A minibinder against a dioxygenase beta subunit

The starting design was a 63-residue minibinder modelled against the beta subunit of an aromatic-ring-hydroxylating dioxygenase from Bacillaceae. All structures and effects on binding described here were computed, not measured.

Target sequence: MLREVENFIYHEANLMDEGKYEEWGELFTEDSTYWIPSWMTESKTISNPTNELSLIYWNKNNINEYVQRLNSGDAHVMIPSPRTTRYITNILIEPLNETEFIVKSNWFLHDFRLQYNEGVQQFFGGKMEHRVVRENGEFKISHKEVIVINDNINRGHLMII

Starting binder sequence: MRRFRPYRRVLEFHLDLIEDDFRKGYRHEAPFDDARRVAEIVIRSPFSDPEDIELAEEILELV

In silico complex, binder last:
């Protein structure tokens, strides 16, 4: 079970690296949230998305809308398609019950975009927390929280990690 | 020595993101929903300075 949950986290990352954005969006439950908090001090991110500022705070409808934009080719920052590798490490899994898991991990993203003969490389990293649930024999994401440690707030429009 | 300005950084992120989309004719709801939410928080926050309010109001003109 824990190895299967770990493999699910790798599967999510592979979907993103392979540009399978519709499949990525389908991993989220109908009541899910996708949250990238901002840094409110040099050392602390926000904790209350209702009254503090987030970079991203999406419900399932928002996830679906953005996936639709990516699939239609209307997200111009995704043209030409980026070459990415995601590295997920330091995976720690806390079972809450037989069907729910809190998964904490570190992530690193190497993004390369060929715009002219040299291309542009970007590197991002941070921490993640997933609430993974098992529904009808399949793993799904009911909450994804992504902390980005980079000092600049990604001018390349880093929306989905 | 540069001071840490958390509201300004977040407001600039959202404005930059939606302003380009707006000029290109996109009406994608997710980034605009985020930007509206952030701007409204800044406007009602007791911690905002006048520059933060001005950026938040600029965002609201686009959403």

The binder met the target mainly through two helices. On the first, Val10, Phe13 and His14 lay against target Leu55, while Arg9 and Asp21 formed salt bridges with target Asp151 and Arg69, respectively. On the second, Ala30 and Pro31 sat by target Trp58 and Tyr66, Asp34 hydrogen-bonded to the backbone of target Tyr57, and Val38, Ile41 and Val42 gathered around target Leu53. Each candidate was made from the best design so far, the incumbent, and compared with it.

The first candidate carried Asp34Asn and Ile41Gln, and predicted affinity fell sharply. Asp34 had hydrogen-bonded to target Tyr57 and Trp58, and Ile41 had covered target Asn51, Glu52 and Leu53. The model could not place the edited binder reliably, so there were no new contacts to explain the loss.

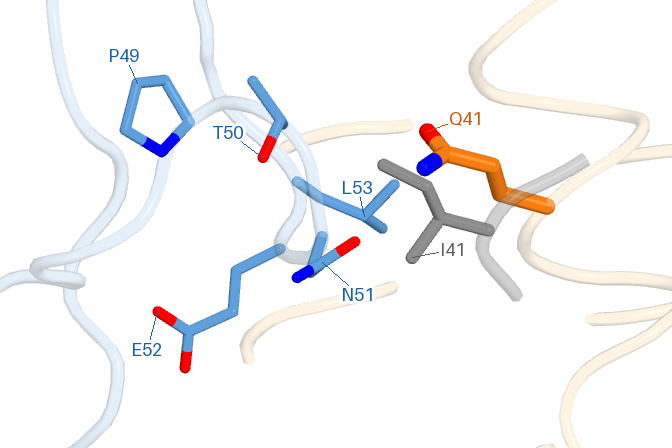
Ile41Gln beside target Pro49 to Leu53, with the old side chain gray, the new one orange and target residues blue. In every panel, a dashed line is a polar contact in that particular model; only those that persist from model to model count as bonds in the text.

Arg9Gln with Asp20Glu was predicted to be severely damaging. Neutral Gln9 only grazed target Asp151, giving up the arginine's salt bridge and backbone hydrogen bond. Glu20 reached target His76, but binder Pro31 left target Tyr66. The missing charge pair was a plausible cause, although it was not tested alone.

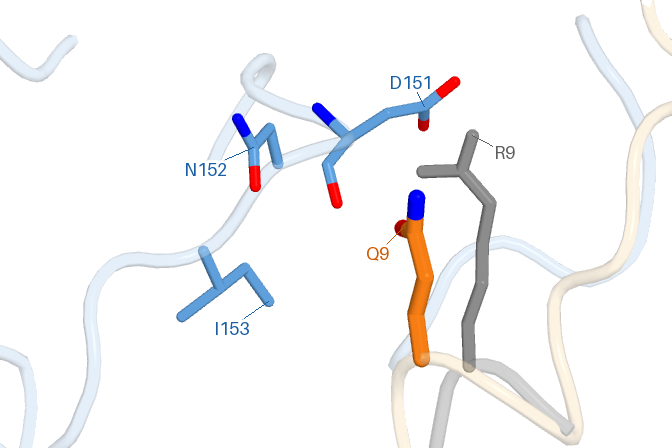
Arg9Gln with target Asp151, Asn152 and Ile153.

Asp20Glu, Pro31Phe and Asp34Asn together were predicted to improve binding. Proline had touched only target Tyr66, whereas Phe31 spread across target Trp58, Tyr66, Arg69 and Met159, a surface suited to an aromatic ring. Asn34 kept the aspartate's hydrogen bonds and also rested against target Tyr57. Glu20 had no persistent contact. The benefit could not be assigned to one edit, and all three passed into the new incumbent.

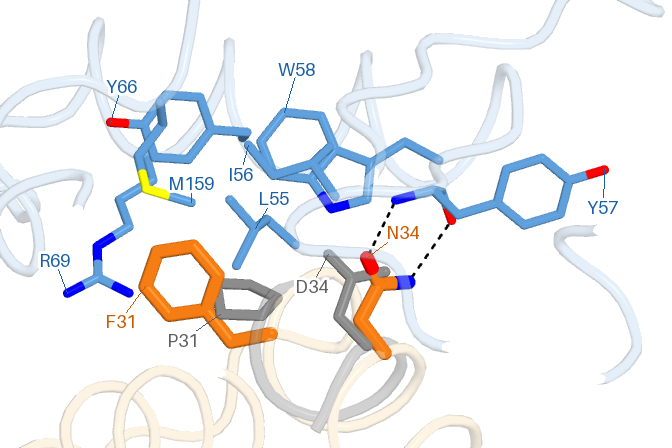
Asp34Asn and Pro31Phe with target Tyr57, Trp58, Tyr66, Arg69 and Met159.

With Asp33Met, Arg37Glu and Ile41Val, the modelled interface deteriorated markedly. Asp33 had hydrogen-bonded to target Asn62, and Arg37 had linked the backbone of target Pro49 to Tyr57. Neither replacement found a lasting partner. The smaller Val41 kept target Leu53 but lost Asn51, and the binder shifted, perhaps because its second helix was less firmly held.

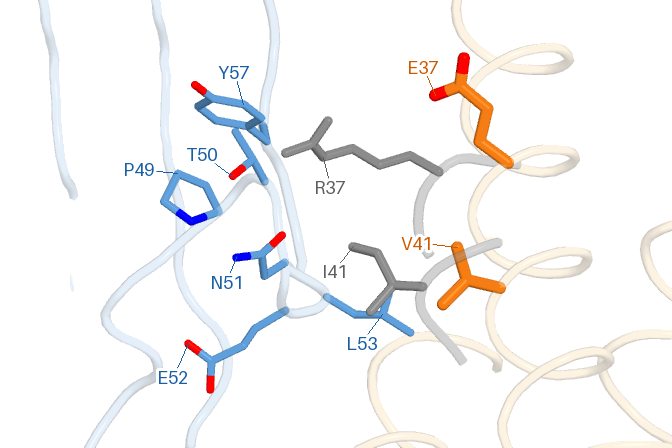
Ile41Val and Arg37Glu with target Pro49, Asn51, Leu53 and Tyr57.

Pro6Glu, Tyr26Thr and Phe31Ile were expected to reduce affinity greatly. Position 6 exchanged packing on target Met40 for a potentially repulsive approach to target Asp151. Thr26 made no stable contact, though the tyrosine had scarcely made one either. Of the phenylalanine's partners, Ile31 retained only target Arg69. The binder moved, and its Phe13 came away from target Leu55 and Ile153.

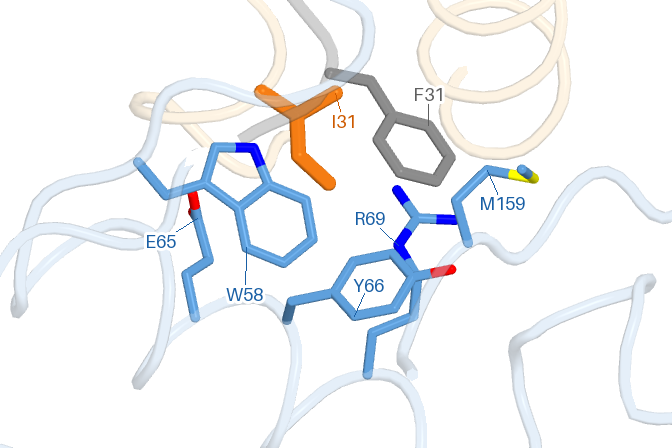
Phe31Ile with target Trp58, Tyr66, Arg69 and Met159.

The pairing of Phe4Gln and Phe13Tyr left predicted affinity essentially unchanged, and the incumbent stayed. Gln4 abandoned target Met40 and Thr41, suggesting that this loop contact contributed little. Tyr13 lost target Ile153 but still laid an aromatic ring on target Leu55.

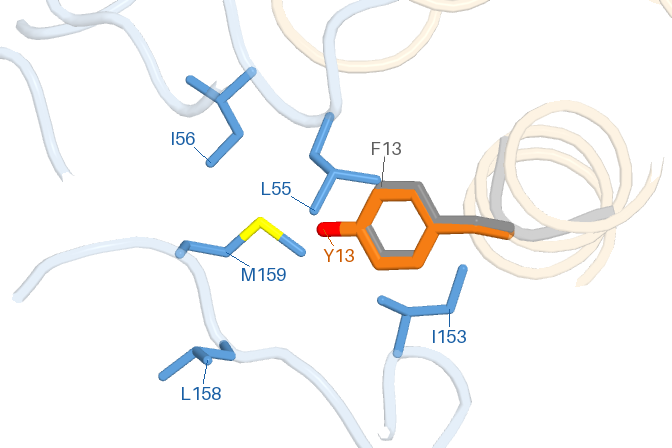
Phe13Tyr with target Leu55, Ile56 and Ile153.

Next came Asp21Glu and His28Leu, and predicted affinity rose. The longer Glu21 preserved the salt bridge to target Arg69. In the binder's loop, histidine had touched only that arginine, while Leu28 also met target Glu65 and Tyr66, probably covering their nonpolar portions. Binder Tyr26 now leaned on target Arg69 and hydrogen-bonded to target Asp74. Both edits were carried forward in the new incumbent.

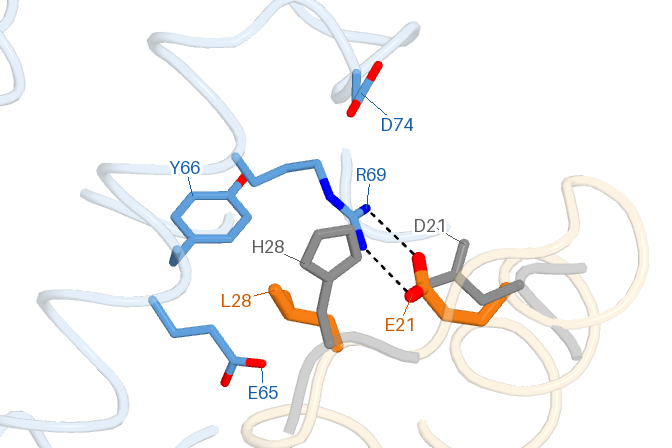
His28Leu and Asp21Glu with target Glu65, Tyr66, Arg69 and Asp74.

Phe13Lys and Leu28Phe were predicted to impair binding substantially. Lys13 still reached target Ile153 but left Leu55, placing a charge where a ring had covered a hydrophobic patch. Phe28, although larger than leucine, lost target Tyr66. Either change could have been responsible.

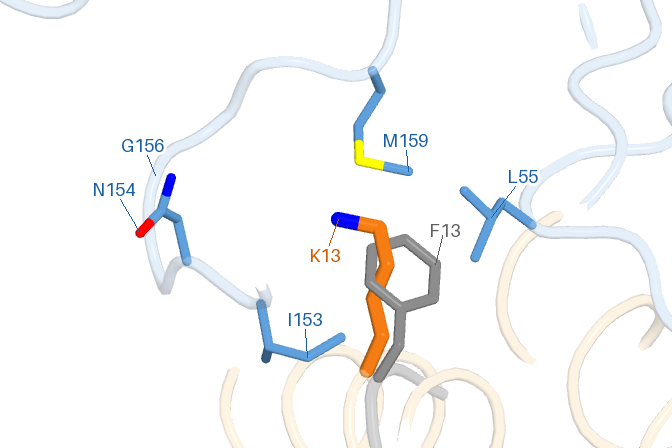
Phe13Lys with target Leu55, Ile153 and Met159.

A steep fall in predicted affinity followed His14Tyr and Glu21His. His14 had hydrogen-bonded to the backbone of target Ser54 and Leu55, but the longer tyrosine held only Leu55. His21 could not sustain the salt bridge to target Arg69, and binder Leu17 parted from target Met159. The first helix thus appeared to lose both polar and nonpolar support.

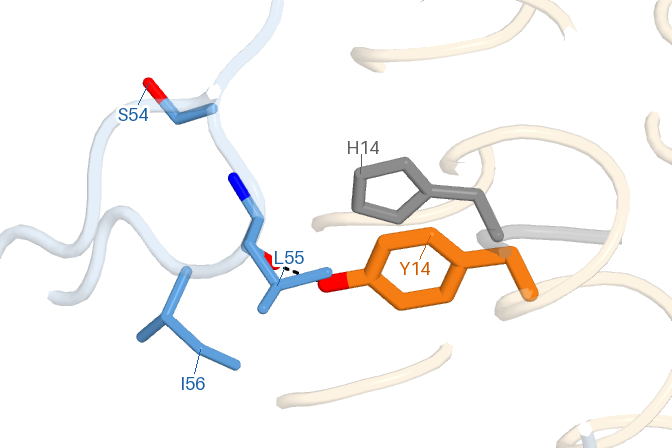
His14Tyr with target Ser54, Leu55 and Ile56.

Phe13Leu, Glu29Arg and Asn34Val made the modelled interface deteriorate severely. Leu13 remained on target Leu55 without reaching Ile153, and Arg29 kept its backbone hydrogen bond to target Glu65 while adding packing there. Val34 still touched target Tyr57 but had no polar group to offer its backbone. That missing hydrogen bond was a reasonable suspect.

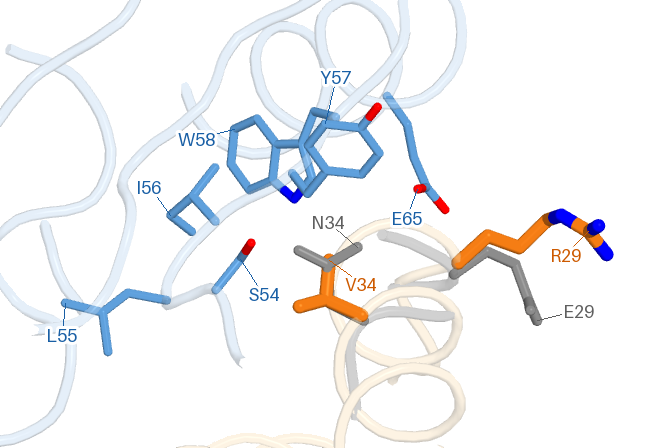
Asn34Val and Glu29Arg with target Tyr57, Trp58 and Glu65.

The candidate bearing Leu28Tyr and Asn34Ile was expected to have much lower affinity. Tyr28 preserved the leucine's packing and added hydrogen bonds to the backbone of target Asn62 and Tyr66. Ile34, however, lost the bond to target Tyr57 and merely brushed that strand, while binder His14, Arg37 and Arg44 also lost bonds to the target backbone. As with valine, a branched hydrocarbon seemed ill suited to position 34.

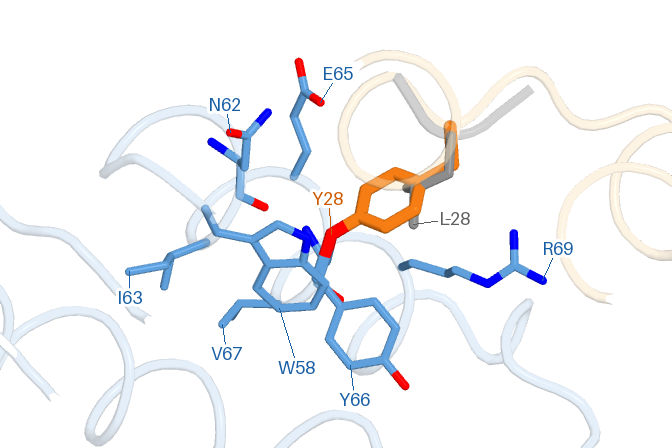
Leu28Tyr with target Asn62, Glu65, Tyr66 and Arg69.

His14Asp, Glu29Lys and Ala30Trp proved highly damaging in the prediction. Asp14 detached from target Ser54 and Leu55, and Lys29 lost the backbone bond to target Glu65. Trp30 still met target Trp58, Asn62 and Glu65, but the binder was displaced, possibly to accommodate a large ring where a methyl group had fitted.

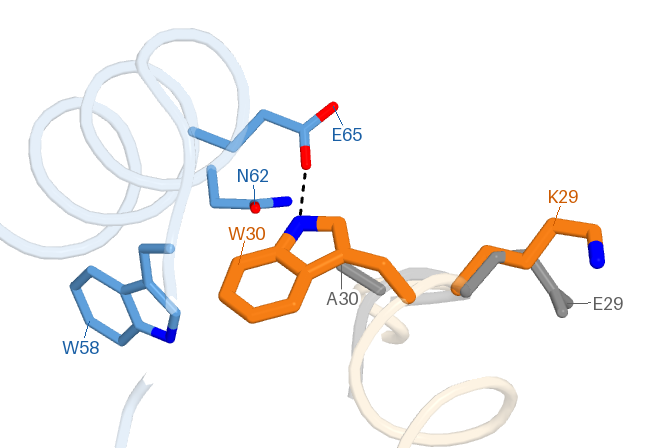
Ala30Trp and Glu29Lys with target Trp58, Asn62 and Glu65, the old binder laid onto the new pose.

With Lys24Leu, Glu29Gln and Ile41Gln, predicted affinity fell. Leu24 largely withdrew from target His76, and Gln29 kept the backbone bond to target Glu65. Gln41 stayed on target Leu53 and traded its other packing for hydrogen bonds to the backbone of target Pro49, Thr50 and Glu52, while binder Arg44 lost its bond to target Asn51. The new bonds may not have repaid the cost of stripping water from an amide.

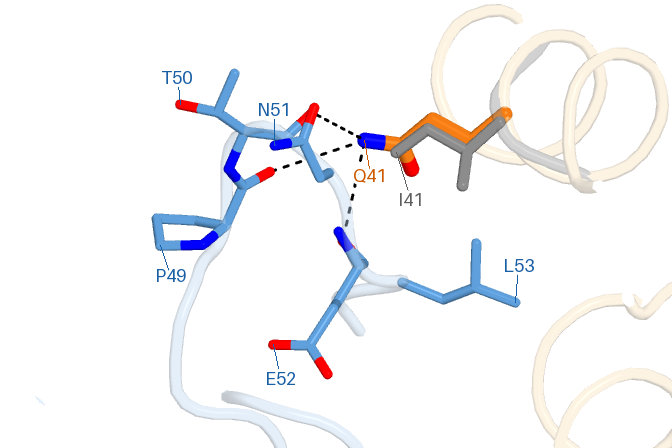
Ile41Gln with target Pro49, Thr50, Asn51, Glu52 and Leu53.

Lys24Asn and Tyr26Phe were predicted to be tolerated, without gain, and were not kept. Asn24 rested on target His76 as the lysine had. Phe26 maintained packing on target Arg69 and Asp74 without the hydrogen bond to Asp74, implying that the tyrosine's hydroxyl was dispensable.

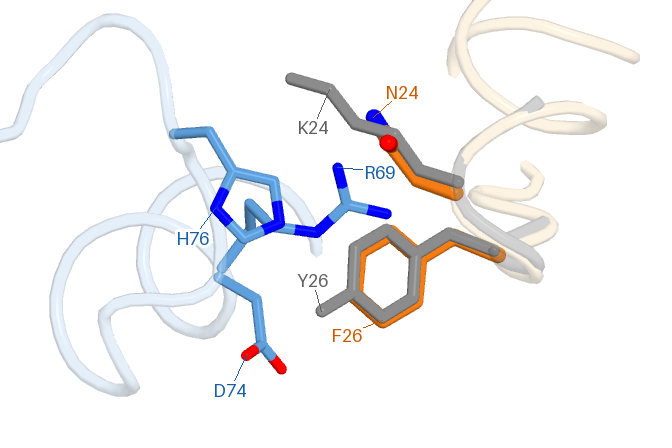
Tyr26Phe and Lys24Asn with target Arg69, Asp74 and His76.

After Lys24Gly and Phe31Ser, predicted affinity was about level with that of the incumbent, which remained. Gly24 hardly reached target His76, Ser31 relinquished target Trp58, Tyr66 and Met159, and the salt bridge from binder Glu21 disappeared. New contacts from binder Glu20 to target Arg155 and Gly156, and from binder Tyr26 to target His76, may have compensated. Despite its broad footprint, Phe31 was not essential in this setting.

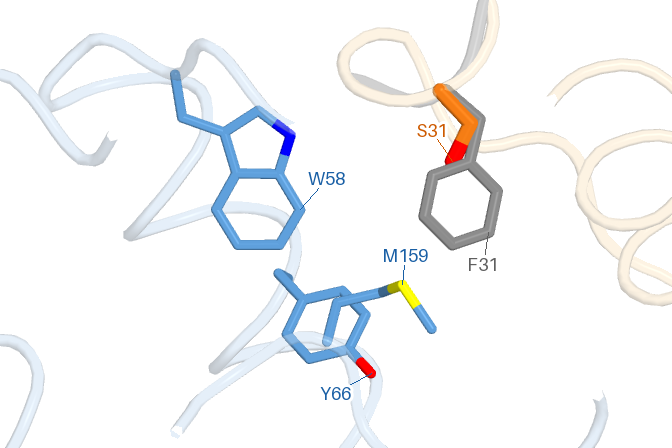
Phe31Ser with target Trp58, Tyr66 and Met159.

Leu28His and Asn34Asp, both returns to starting residues, were predicted to impair binding. His28 only skimmed the surface that leucine had covered, and binder Tyr26 left target Arg69. Asp34 still bonded to the backbone of target Tyr57 and added contacts with target Ile56 and Trp58. The thinner loop packing seemed the likelier cause, though the restored charge may also have mattered.

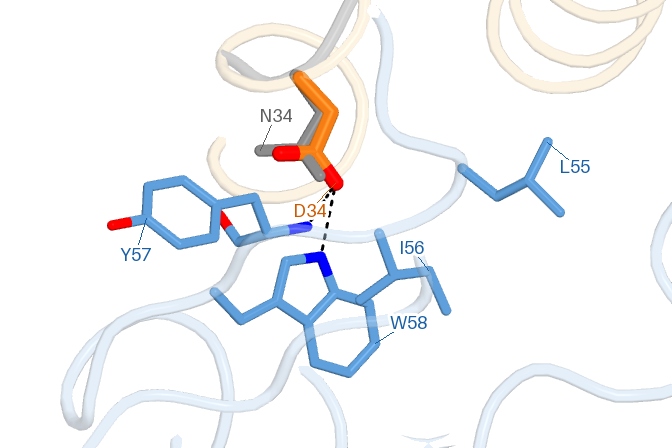
Asn34Asp with target Leu55, Ile56, Tyr57 and Trp58.

Leu17Ile, Glu29Arg and Ala30Pro were expected to reduce affinity considerably. Ile17 no longer reached target Met159. Arg29 formed a salt bridge with target Glu65, but the backbone hydrogen bonds from binder positions 29 and 30 to that residue both vanished. Proline has no amide hydrogen to donate, which probably disrupted this pairing at the start of the second helix.

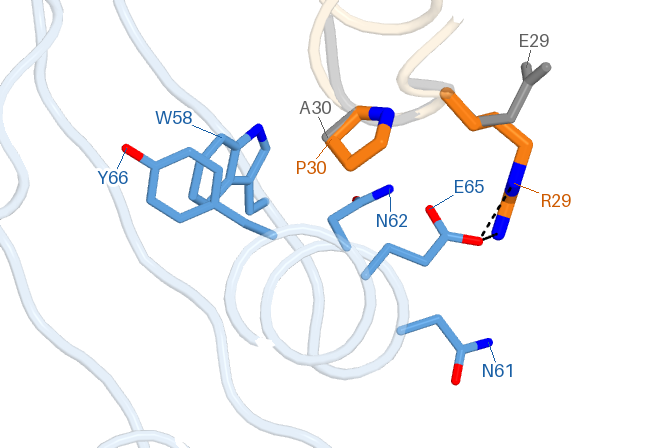
Ala30Pro and Glu29Arg with target Trp58, Asn62 and Glu65.

For Leu28Glu, Ala30Ser and Ile41Leu, the prediction was a large loss of affinity. Glu28 replaced nonpolar packing with a negative charge near target Glu65, and Ser30 gave up alanine's close fit against target Trp58 and Asn62. Leu41 kept the isoleucine's partners, so the contacts pointed toward the other two edits.

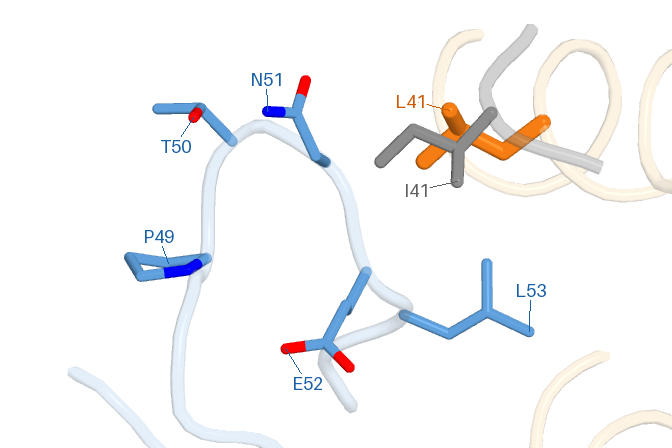
Ile41Leu with target Asn51, Glu52 and Leu53.

The best design overall was therefore the incumbent carrying Asp20Glu, Asp21Glu, His28Leu, Pro31Phe and Asp34Asn. Its interface was modelled with confidence, and its predicted affinity was far above that of the starting design.

Final binder sequence: MRRFRPYRRVLEFHLDLIEEEFRKGYRLEAFFDNARRVAEIVIRSPFSDPEDIELAEEILELV

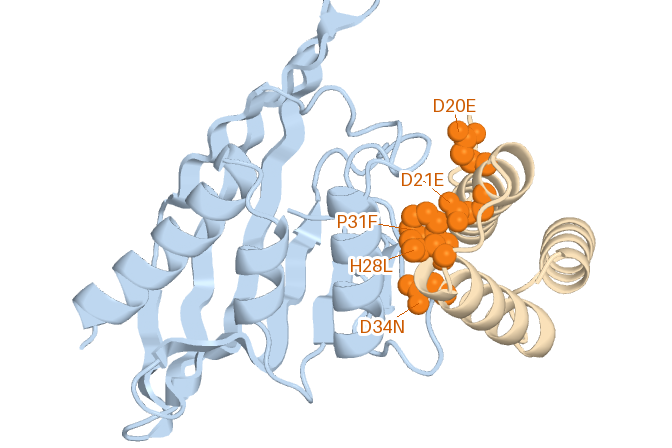
The whole final complex, with the target pale blue, the binder pale orange and side chains that differ from the start as orange spheres.

Because edits always came in groups, the preferences of single positions remained inferences. The predictions favored nonpolar cover for target Leu53 and Leu55, supplied by binder Val10, an aromatic ring at position 13, Val38, Ile41 and Val42, with Leu17 against target Met159. They also favored polar partners for the exposed target backbone between Pro49 and Tyr57, namely binder His14, Asn34, Arg37 and Arg44. Binder Arg9 and Glu21 complemented the charges of target Asp151 and Arg69.

Along the target helix bearing Glu65, Tyr66 and Arg69, the predictions favored leucine at binder position 28 and a small alanine at position 30, its backbone free to bond to target Glu65. Phe31 fitted well but was replaceable in one setting, and binder positions 4, 24 and 26 allowed some variation. The changes to avoid, on this computed evidence, were acids beside target Glu65 or Asp151, lysine at binder position 13, replacement of His14, bulk or proline at position 30, and branched hydrocarbons at position 34.